# Varying a nanobody against an Escherichia coli phage tail protein

Target, a phage tail protein from Escherichia coli: MRVFTCDFKVEANERDSFEKFLARHEGYKSFFWRPPGINRKIRVVCRTWSATEHITYTDFSCQFDEVVI

Starting nanobody, numbered sequentially along the chain: QVQLQESGGGLVQAGGSLRVSCAASGRLSSRYILAWFRQAPGKEREFLAAMNSDGRTEYGDSVRGRFTISRDYAKNSVDLQLDGLRPEDTAVYYCAATFFGDPSDEEDQYEYWGQGTQVTVSS

Modelled complex:
Amino acid sequence: MRVFTCDFKVEANERDSFEKFLARHEGYKSFFWRPPGINRKIRVVCRTWSATEHITYTDFSCQFDEVVI
Amino acid sequence: QVQLQESGGGLVQAGGSLRVSCAASGRLSSRYILAWFRQAPGKEREFLAAMNSDGRTEYGDSVRGRFTISRDYAKNSVDLQLDGLRPEDTAVYYCAATFFGDPSDEEDQYEYWGQGTQVTVSS
């Protein structure tokens, strides 16, 4: 099981969309994601995240845990 | 908040072609995954195609080679070209979207859905 610490720079007009995306997965619902440098999608959950606000963008720091069924 | 509206459904004879379109309102950015599903009466909703902003696509096995998904960023829309239509393609066709991630054939991955457009294929 792999754990990824990911940073996303999200433009101000997309911040609410990303927060809503993370919130609706409730820390346990999985989604597909394609890690940088890996040419295949994997299933992950985002158990924790934090945001740092800037004037024109928000830095989201997320922990994606790979899940295997 | 995203609202999706499908159009382009109708009646077509078997072997024919049809193009269905999904127009989005609201903040549909390059991070959204867009997809098409369909549902025939008495059947479960079936995945047809999905696309991300990089142009990466996925297709359901039953429609691979016959259906083509495309995205028009200027019109903020996603289209599905339906070729080689068969009576079993008769269904309501739904557009779906979700923010972030990778294309998925799982309907619970999509947070926004249109009302659907009816496609009827006569023999």

All structures and binding outcomes here are computed predictions, not measurements.

## 1. R31H, E58Q, F100Q and E111Y

The predicted consequence of R31H, E58Q, F100Q and E111Y is a large loss of binding against the starting design, our first reference. No reliable complex emerges. In the reference, CDR3's F100 nestles among target aromatics F8, F18, F21, F31, W33 and F64, a poor setting for polar glutamine. Binder R31, E58 and E111 form salt bridges with target E14, K41 and R24, respectively, so any of the swaps could contribute.

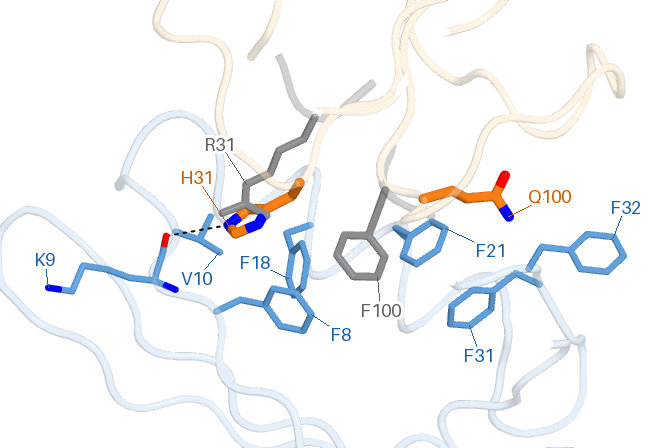
F100Q and R31H near target F8, K9, F18 and F21, with old side chains gray, new ones orange and target residues blue. The close-ups each come from a single predicted structure, whose polar contacts are dashed; only those that persist from model to model count as bonds in the text.

## 2. D108Q and Q109E

Compared with the reference, the D108Q and Q109E variant is predicted to bind better. CDR3 position 108 only grazes target R24, before and after. Position 109 trades a hydrogen bond to the target's S30 backbone for one to H25, keeping its contacts with R24 and F31. Moving the negative charge may suit this basic helix, though neither swap is isolated. This variant becomes the reference.

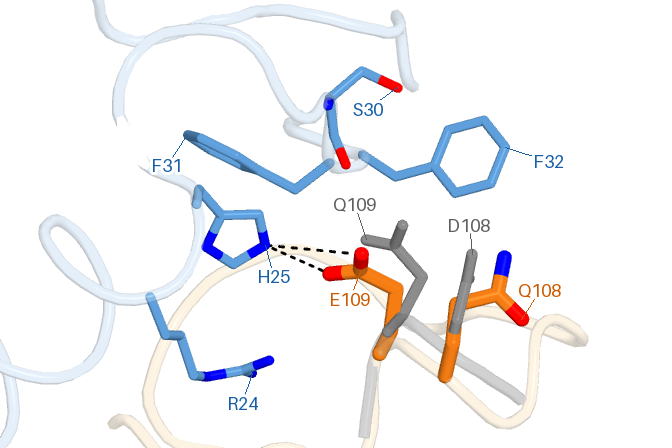
Q109E and D108Q beside target R24, H25, S30 and F31.

## 3. S29R and E109D

When S29R and E109D are introduced, predicted binding declines. In CDR1, arginine loses the serine's hydrogen bond to target E14, despite its complementary charge. The shorter aspartate at 109 pairs with target R43 but gives up R24, H25 and F31. Both swaps are dropped.

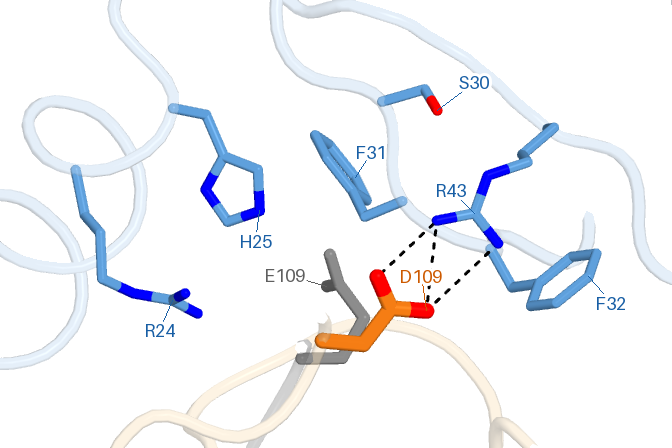
E109D with target R24, H25, F31 and R43.

## 4. E58Y, F99H, E109Q and E111D

With E58Y, F99H, E109Q and E111D built in, the nanobody is expected to be a far looser partner. Its placement on the target becomes uncertain. Histidine may replace F99 poorly against target E14, S17 and F18, while the salt bridges from binder E58 to target K41 and binder E111 to target K20 are removed or put at risk. The reference stands.

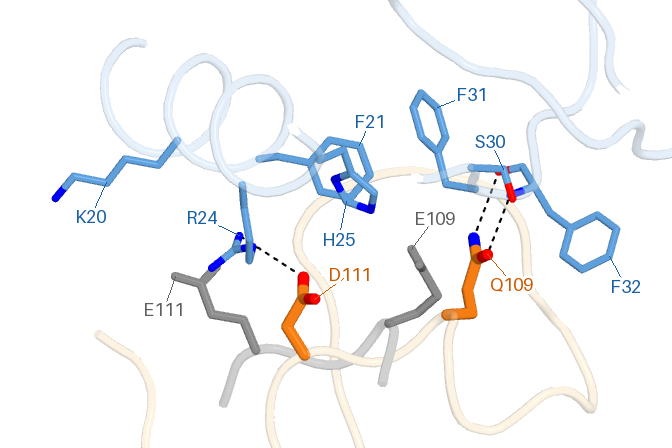
E109Q and E111D near target K20, R24, H25 and F31.

## 5. R56Y

As for R56Y, predicted binding improves. This CDR2 arginine holds its positive charge close to that of target R34. Tyrosine still rests against R34 and also contacts target N39, forming a hydrogen bond. Relieving repulsion while preserving packing probably explains the gain. R56Y joins the reference.

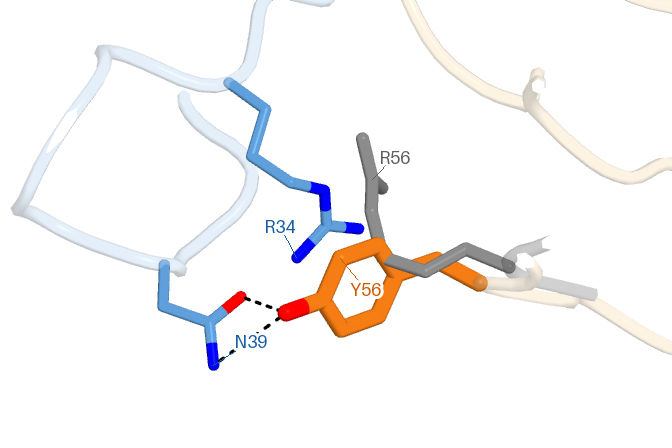
R56Y beside target R34 and N39.

## 6. F99E and D102K

The binder with F99E and D102K is a far weaker predicted hit. No dependable binding mode is found. Both CDR3 swaps plausibly create repulsion: glutamate arrives where F99 lies against target E14, and lysine replaces the aspartate paired with target R34. Neither is kept.

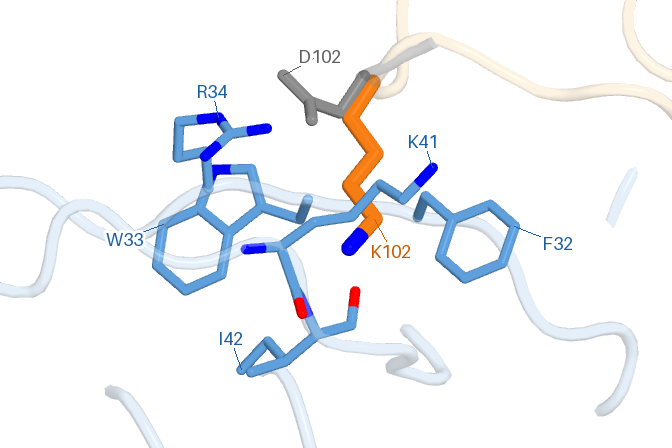
D102K, laid onto the earlier design's pose, near target F32, W33, R34 and K41.

## 7. P103T

P103T makes little predicted difference to complex formation. Threonine keeps this CDR3 position's backbone hydrogen bond to target K41 and adds one from its side chain. Elsewhere, binder R27 loses a salt bridge with target E11, perhaps offsetting the addition. The reference retains proline.

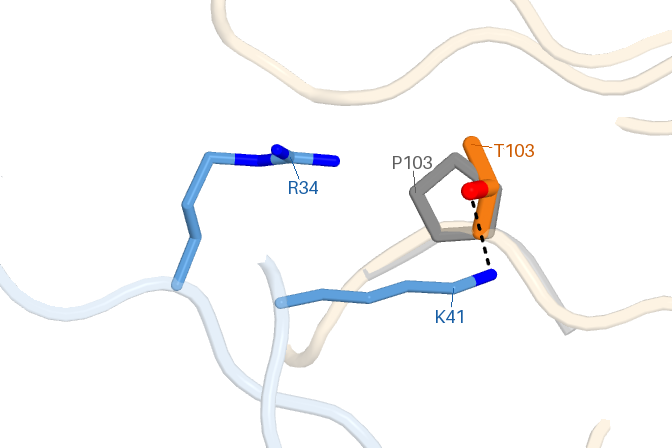
P103T beside target R34 and K41.

## 8. E106D and E109D

Set against the reference, the E106D and E109D variant has far worse predicted binding. Both swaps preserve charge but shorten a CDR3 side chain. Position 106 loses its salt bridge with target R43, which binder D109 takes over while leaving target R24 and H25. Reach appears to matter as well as charge, and the reference stays.

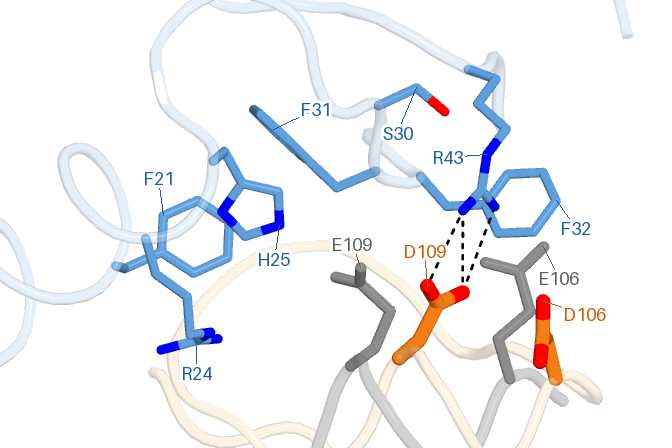
E109D and E106D with target R24, H25 and R43.

## 9. S29N and E109I

Introducing S29N and E109I sharply lowers predicted binding. Asparagine, like arginine earlier, fails to keep S29's hydrogen bond to target E14. Isoleucine at 109 merely brushes target R24, and the hydrogen bonds to R24 and H25 disappear. Both sites may need a polar group of the proper length. The variant is discarded.

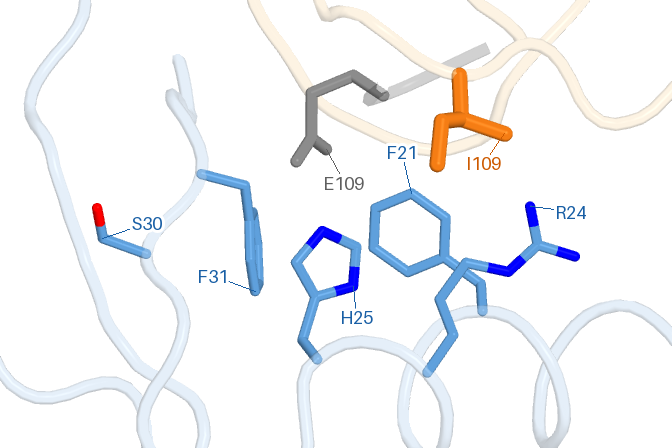
E109I near target F21, R24, H25 and F31.

## 10. D54G

If D54G is engineered in, the target is expected to find the nanobody a similar partner. Neither aspartate nor glycine at this CDR2 position makes lasting contact with the target, consistent with a dispensable side chain. The reference is unchanged.

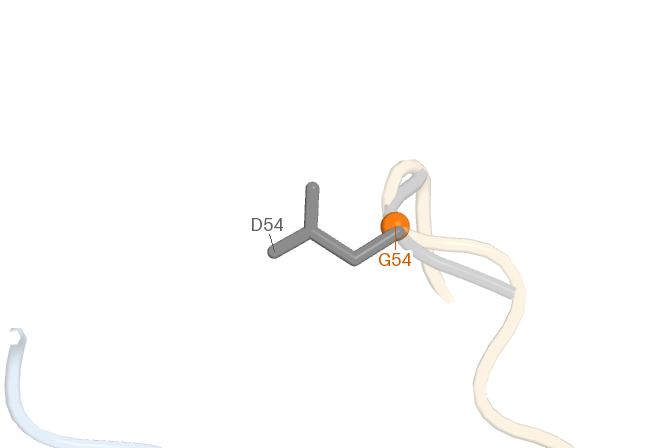
D54G, with no target residue close enough to be drawn.

## 11. S104V

In the case of S104V, predicted binding suffers. Serine in CDR3 sits against target F32, whereas valine contacts K41. Binder E58 switches its salt bridge from target K41 to R34, and binder F100 loses touch with target F31. The branched side chain seems to unsettle its neighbors, so serine stays.

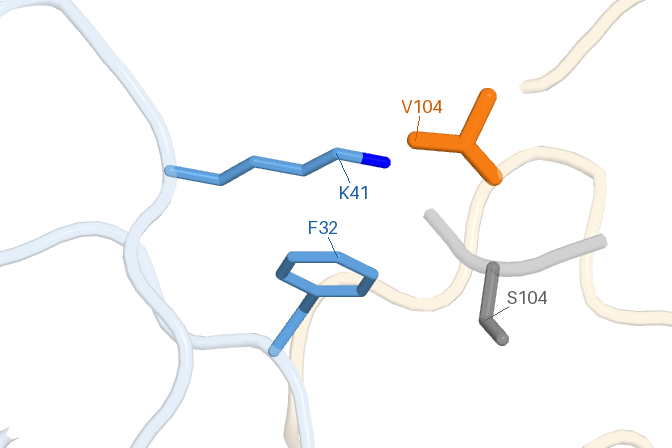
S104V with target F32 and K41.

## 12. R31Y

The binder with R31Y is predicted to be a comparable hit to the reference. Tyrosine preserves this CDR1 position's hydrogen bond to the target's K9 backbone and adds packing against F8 and V10. The extra contact brings no clear benefit, and the swap is not adopted.

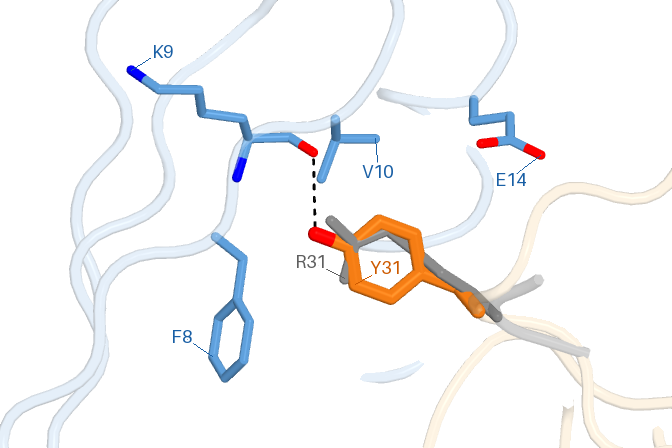
R31Y beside target F8, K9, V10 and E14.

## 13. S53G, D54G, P103T and E109Q

Together, S53G, D54G, P103T and E109Q yield a predicted gain in binding. CDR2 positions 53 and 54 have no stable target contact before or after. Binder T103 adds its hydrogen bond to target K41, and the restored Q109 leaves target R24 and H25 for the S30 backbone and F31. Binder R31 also regains its salt bridge with target E14.

D54G and P103T each change little alone, so the gain may come from the other swaps or the combination. All four enter the reference.

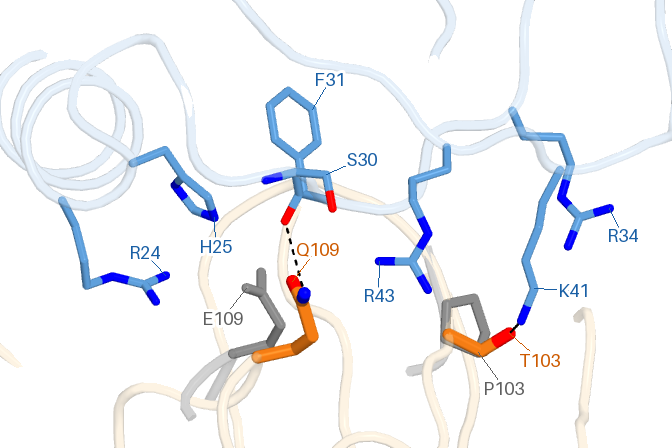
E109Q and P103T with target H25, S30, F31 and K41.

## 14. N52W, F99Y, D102Y and Q109S

The N52W, F99Y, D102Y and Q109S variant is predicted to bind far worse than the reference. In CDR2, tryptophan turns a glancing contact with target R34 into packing across F32, W33, R34 and K41, and binder Y99 adds a hydrogen bond to target E14. However, the nanobody shifts, position 102 loses its salt bridge with target R34, and position 109 disengages. Hydrogen bonds from binder T98 to target R24 and binder T103 to target K41 also vanish. The added bulk may crowd the interface, and nothing is carried forward.

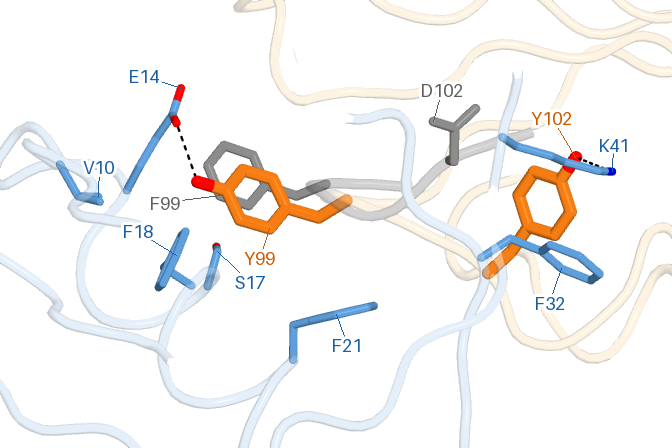
D102Y and F99Y, with the old binder laid onto the new pose, near target E14, F18, F32 and K41.

## 15. R31M and T103K

When R31M and T103K enter the reference, predicted binding falls steeply. The complex cannot be modelled with confidence. Methionine cannot reproduce R31's polar bonds to target K9 and E14, and lysine at 103 may repel target K41. Both are set aside.

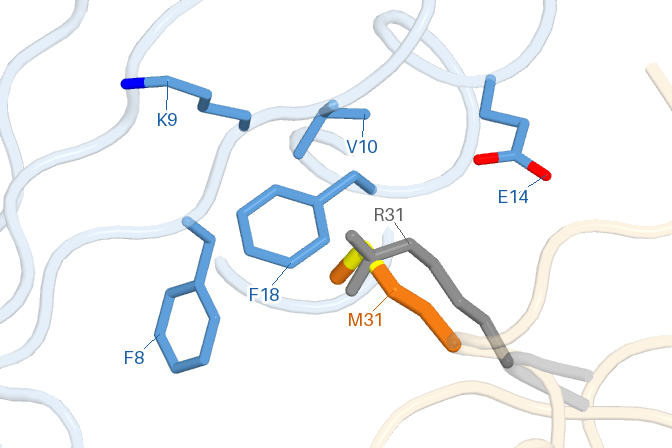
R31M near target F8, K9, E14 and F18.

## 16. R31M and F99L

Given R31M and F99L, the nanobody is expected to be a much looser partner. Methionine touches target F18 but loses the hydrogen bond to the K9 backbone, which even tyrosine preserves, along with the E14 salt bridge. Leucine meets the same target residues as F99, namely E14, S17 and F18, though perhaps less snugly. The causes cannot be separated, and the reference holds.

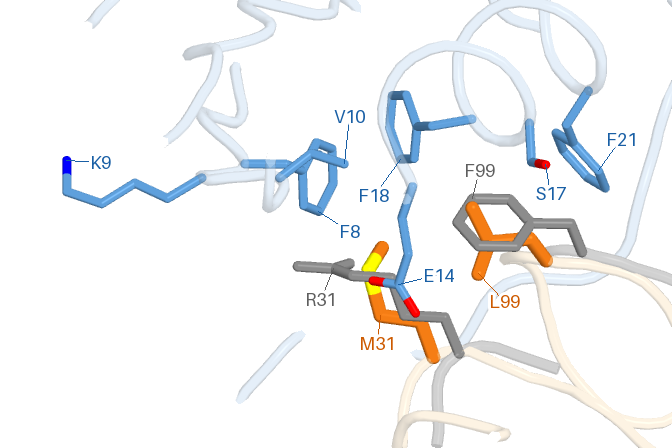
F99L and R31M with target K9, E14, S17 and F18.

## 17. G101W and E111A

With G101W and E111A, predicted binding suffers badly. In CDR3, glycine only skims the target, while tryptophan enters the aromatic cluster that F100 occupies in the reference. CDR1 loses its hydrogen bonds to target E14 and K9, suggesting that the large ring disturbs the fit. Alanine at 111 also forfeits the salt bridge with target K20. Neither swap is retained.

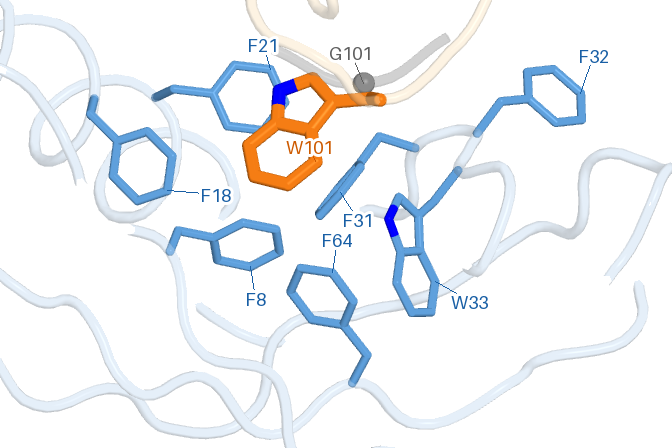
G101W among target F8, F18, F21, F31, W33 and F64.

## 18. S104R

The binder with S104R is a much weaker predicted hit. Arginine makes only marginal contact with target F21 and F32, in place of serine's packing against F32. Binder E106 loses its salt bridge with target R43, and binder F100 again parts from target F31. As with valine, a larger side chain seems to disrupt the loop. S104 remains.

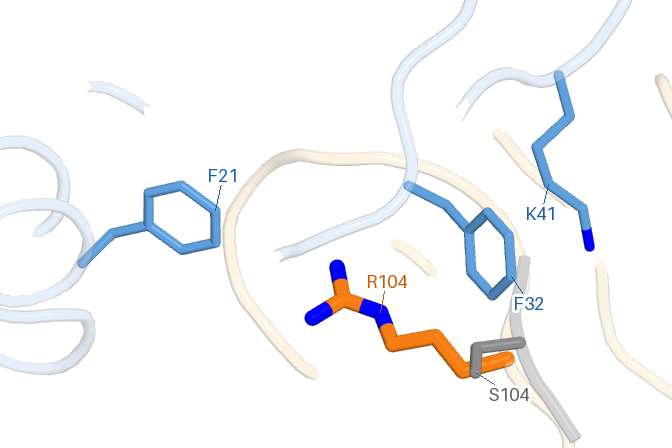
S104R near target F21, F32 and K41.

## 19. D102M and E111D

The predicted effect of D102M and E111D is a large loss of binding. Methionine keeps position 102's packing and its backbone hydrogen bond to target F32, but cannot form the salt bridge with R34. Aspartate at 111 pairs with target R24 instead of K20. Binder Y56 also loses contact with target R34, so weakened recognition of that arginine is one plausible cause. The reference is kept.

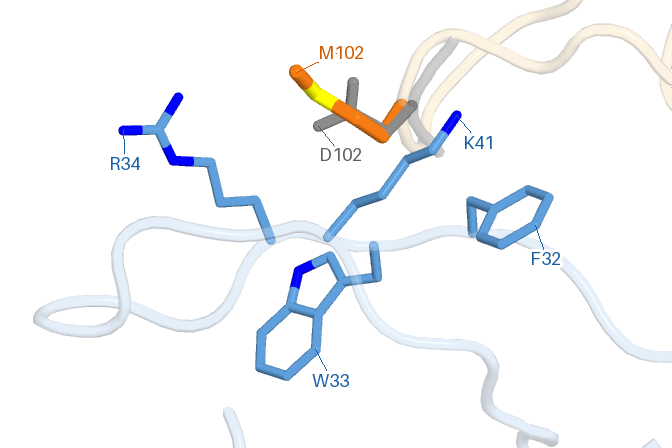
D102M beside target F32, W33, R34 and K41.

## What the predictions favor

The best design is variant 13, carrying S53G, D54G, R56Y, P103T and D108Q. It is predicted to bind far better than the starting nanobody, with a confidently modelled interface.

Final sequence: QVQLQESGGGLVQAGGSLRVSCAASGRLSSRYILAWFRQAPGKEREFLAAMNGGGYTEYGDSVRGRFTISRDYAKNSVDLQLDGLRPEDTAVYYCAATFFGDTSDEEQQYEYWGQGTQVTVSS

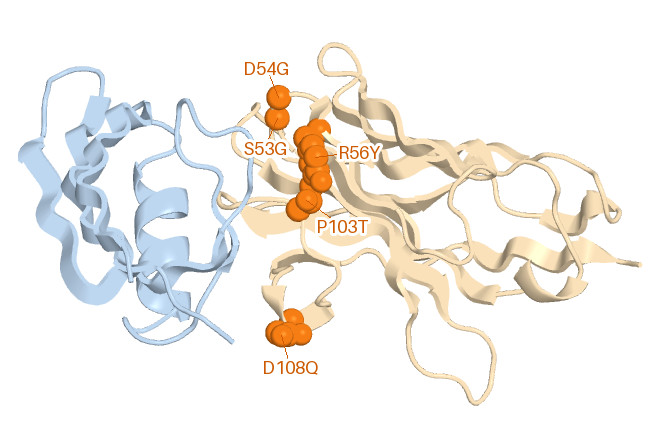
The final complex, with the target pale blue, the binder pale orange and side chains that differ from the start as orange spheres.

The predictions favor an aromatic center in CDR3, with binder F100 in the target's aromatic cluster and F99 against the helix bearing S17 and F18. Around it, acids meet the target's basic residues: binder D102 pairs with R34, E58 with K41, E106 with R43 and E111 with K20. Much of this evidence comes from combined swaps, so individual contributions remain uncertain.

Single swaps support tyrosine over arginine at binder position 56, a small serine at 104, and either proline or threonine at 103. Position 31 accepts arginine or tyrosine, both able to hydrogen bond to the target's K9 backbone. The favored designs also keep binder S29 for target E14, T98 for target R24, and glutamine or glutamate at 109.

The changes to avoid appear to be adding positive charge near target R34 and K41, shortening the binder's interface glutamates, replacing F99 or F100, and adding bulk at binder positions 101 and 104.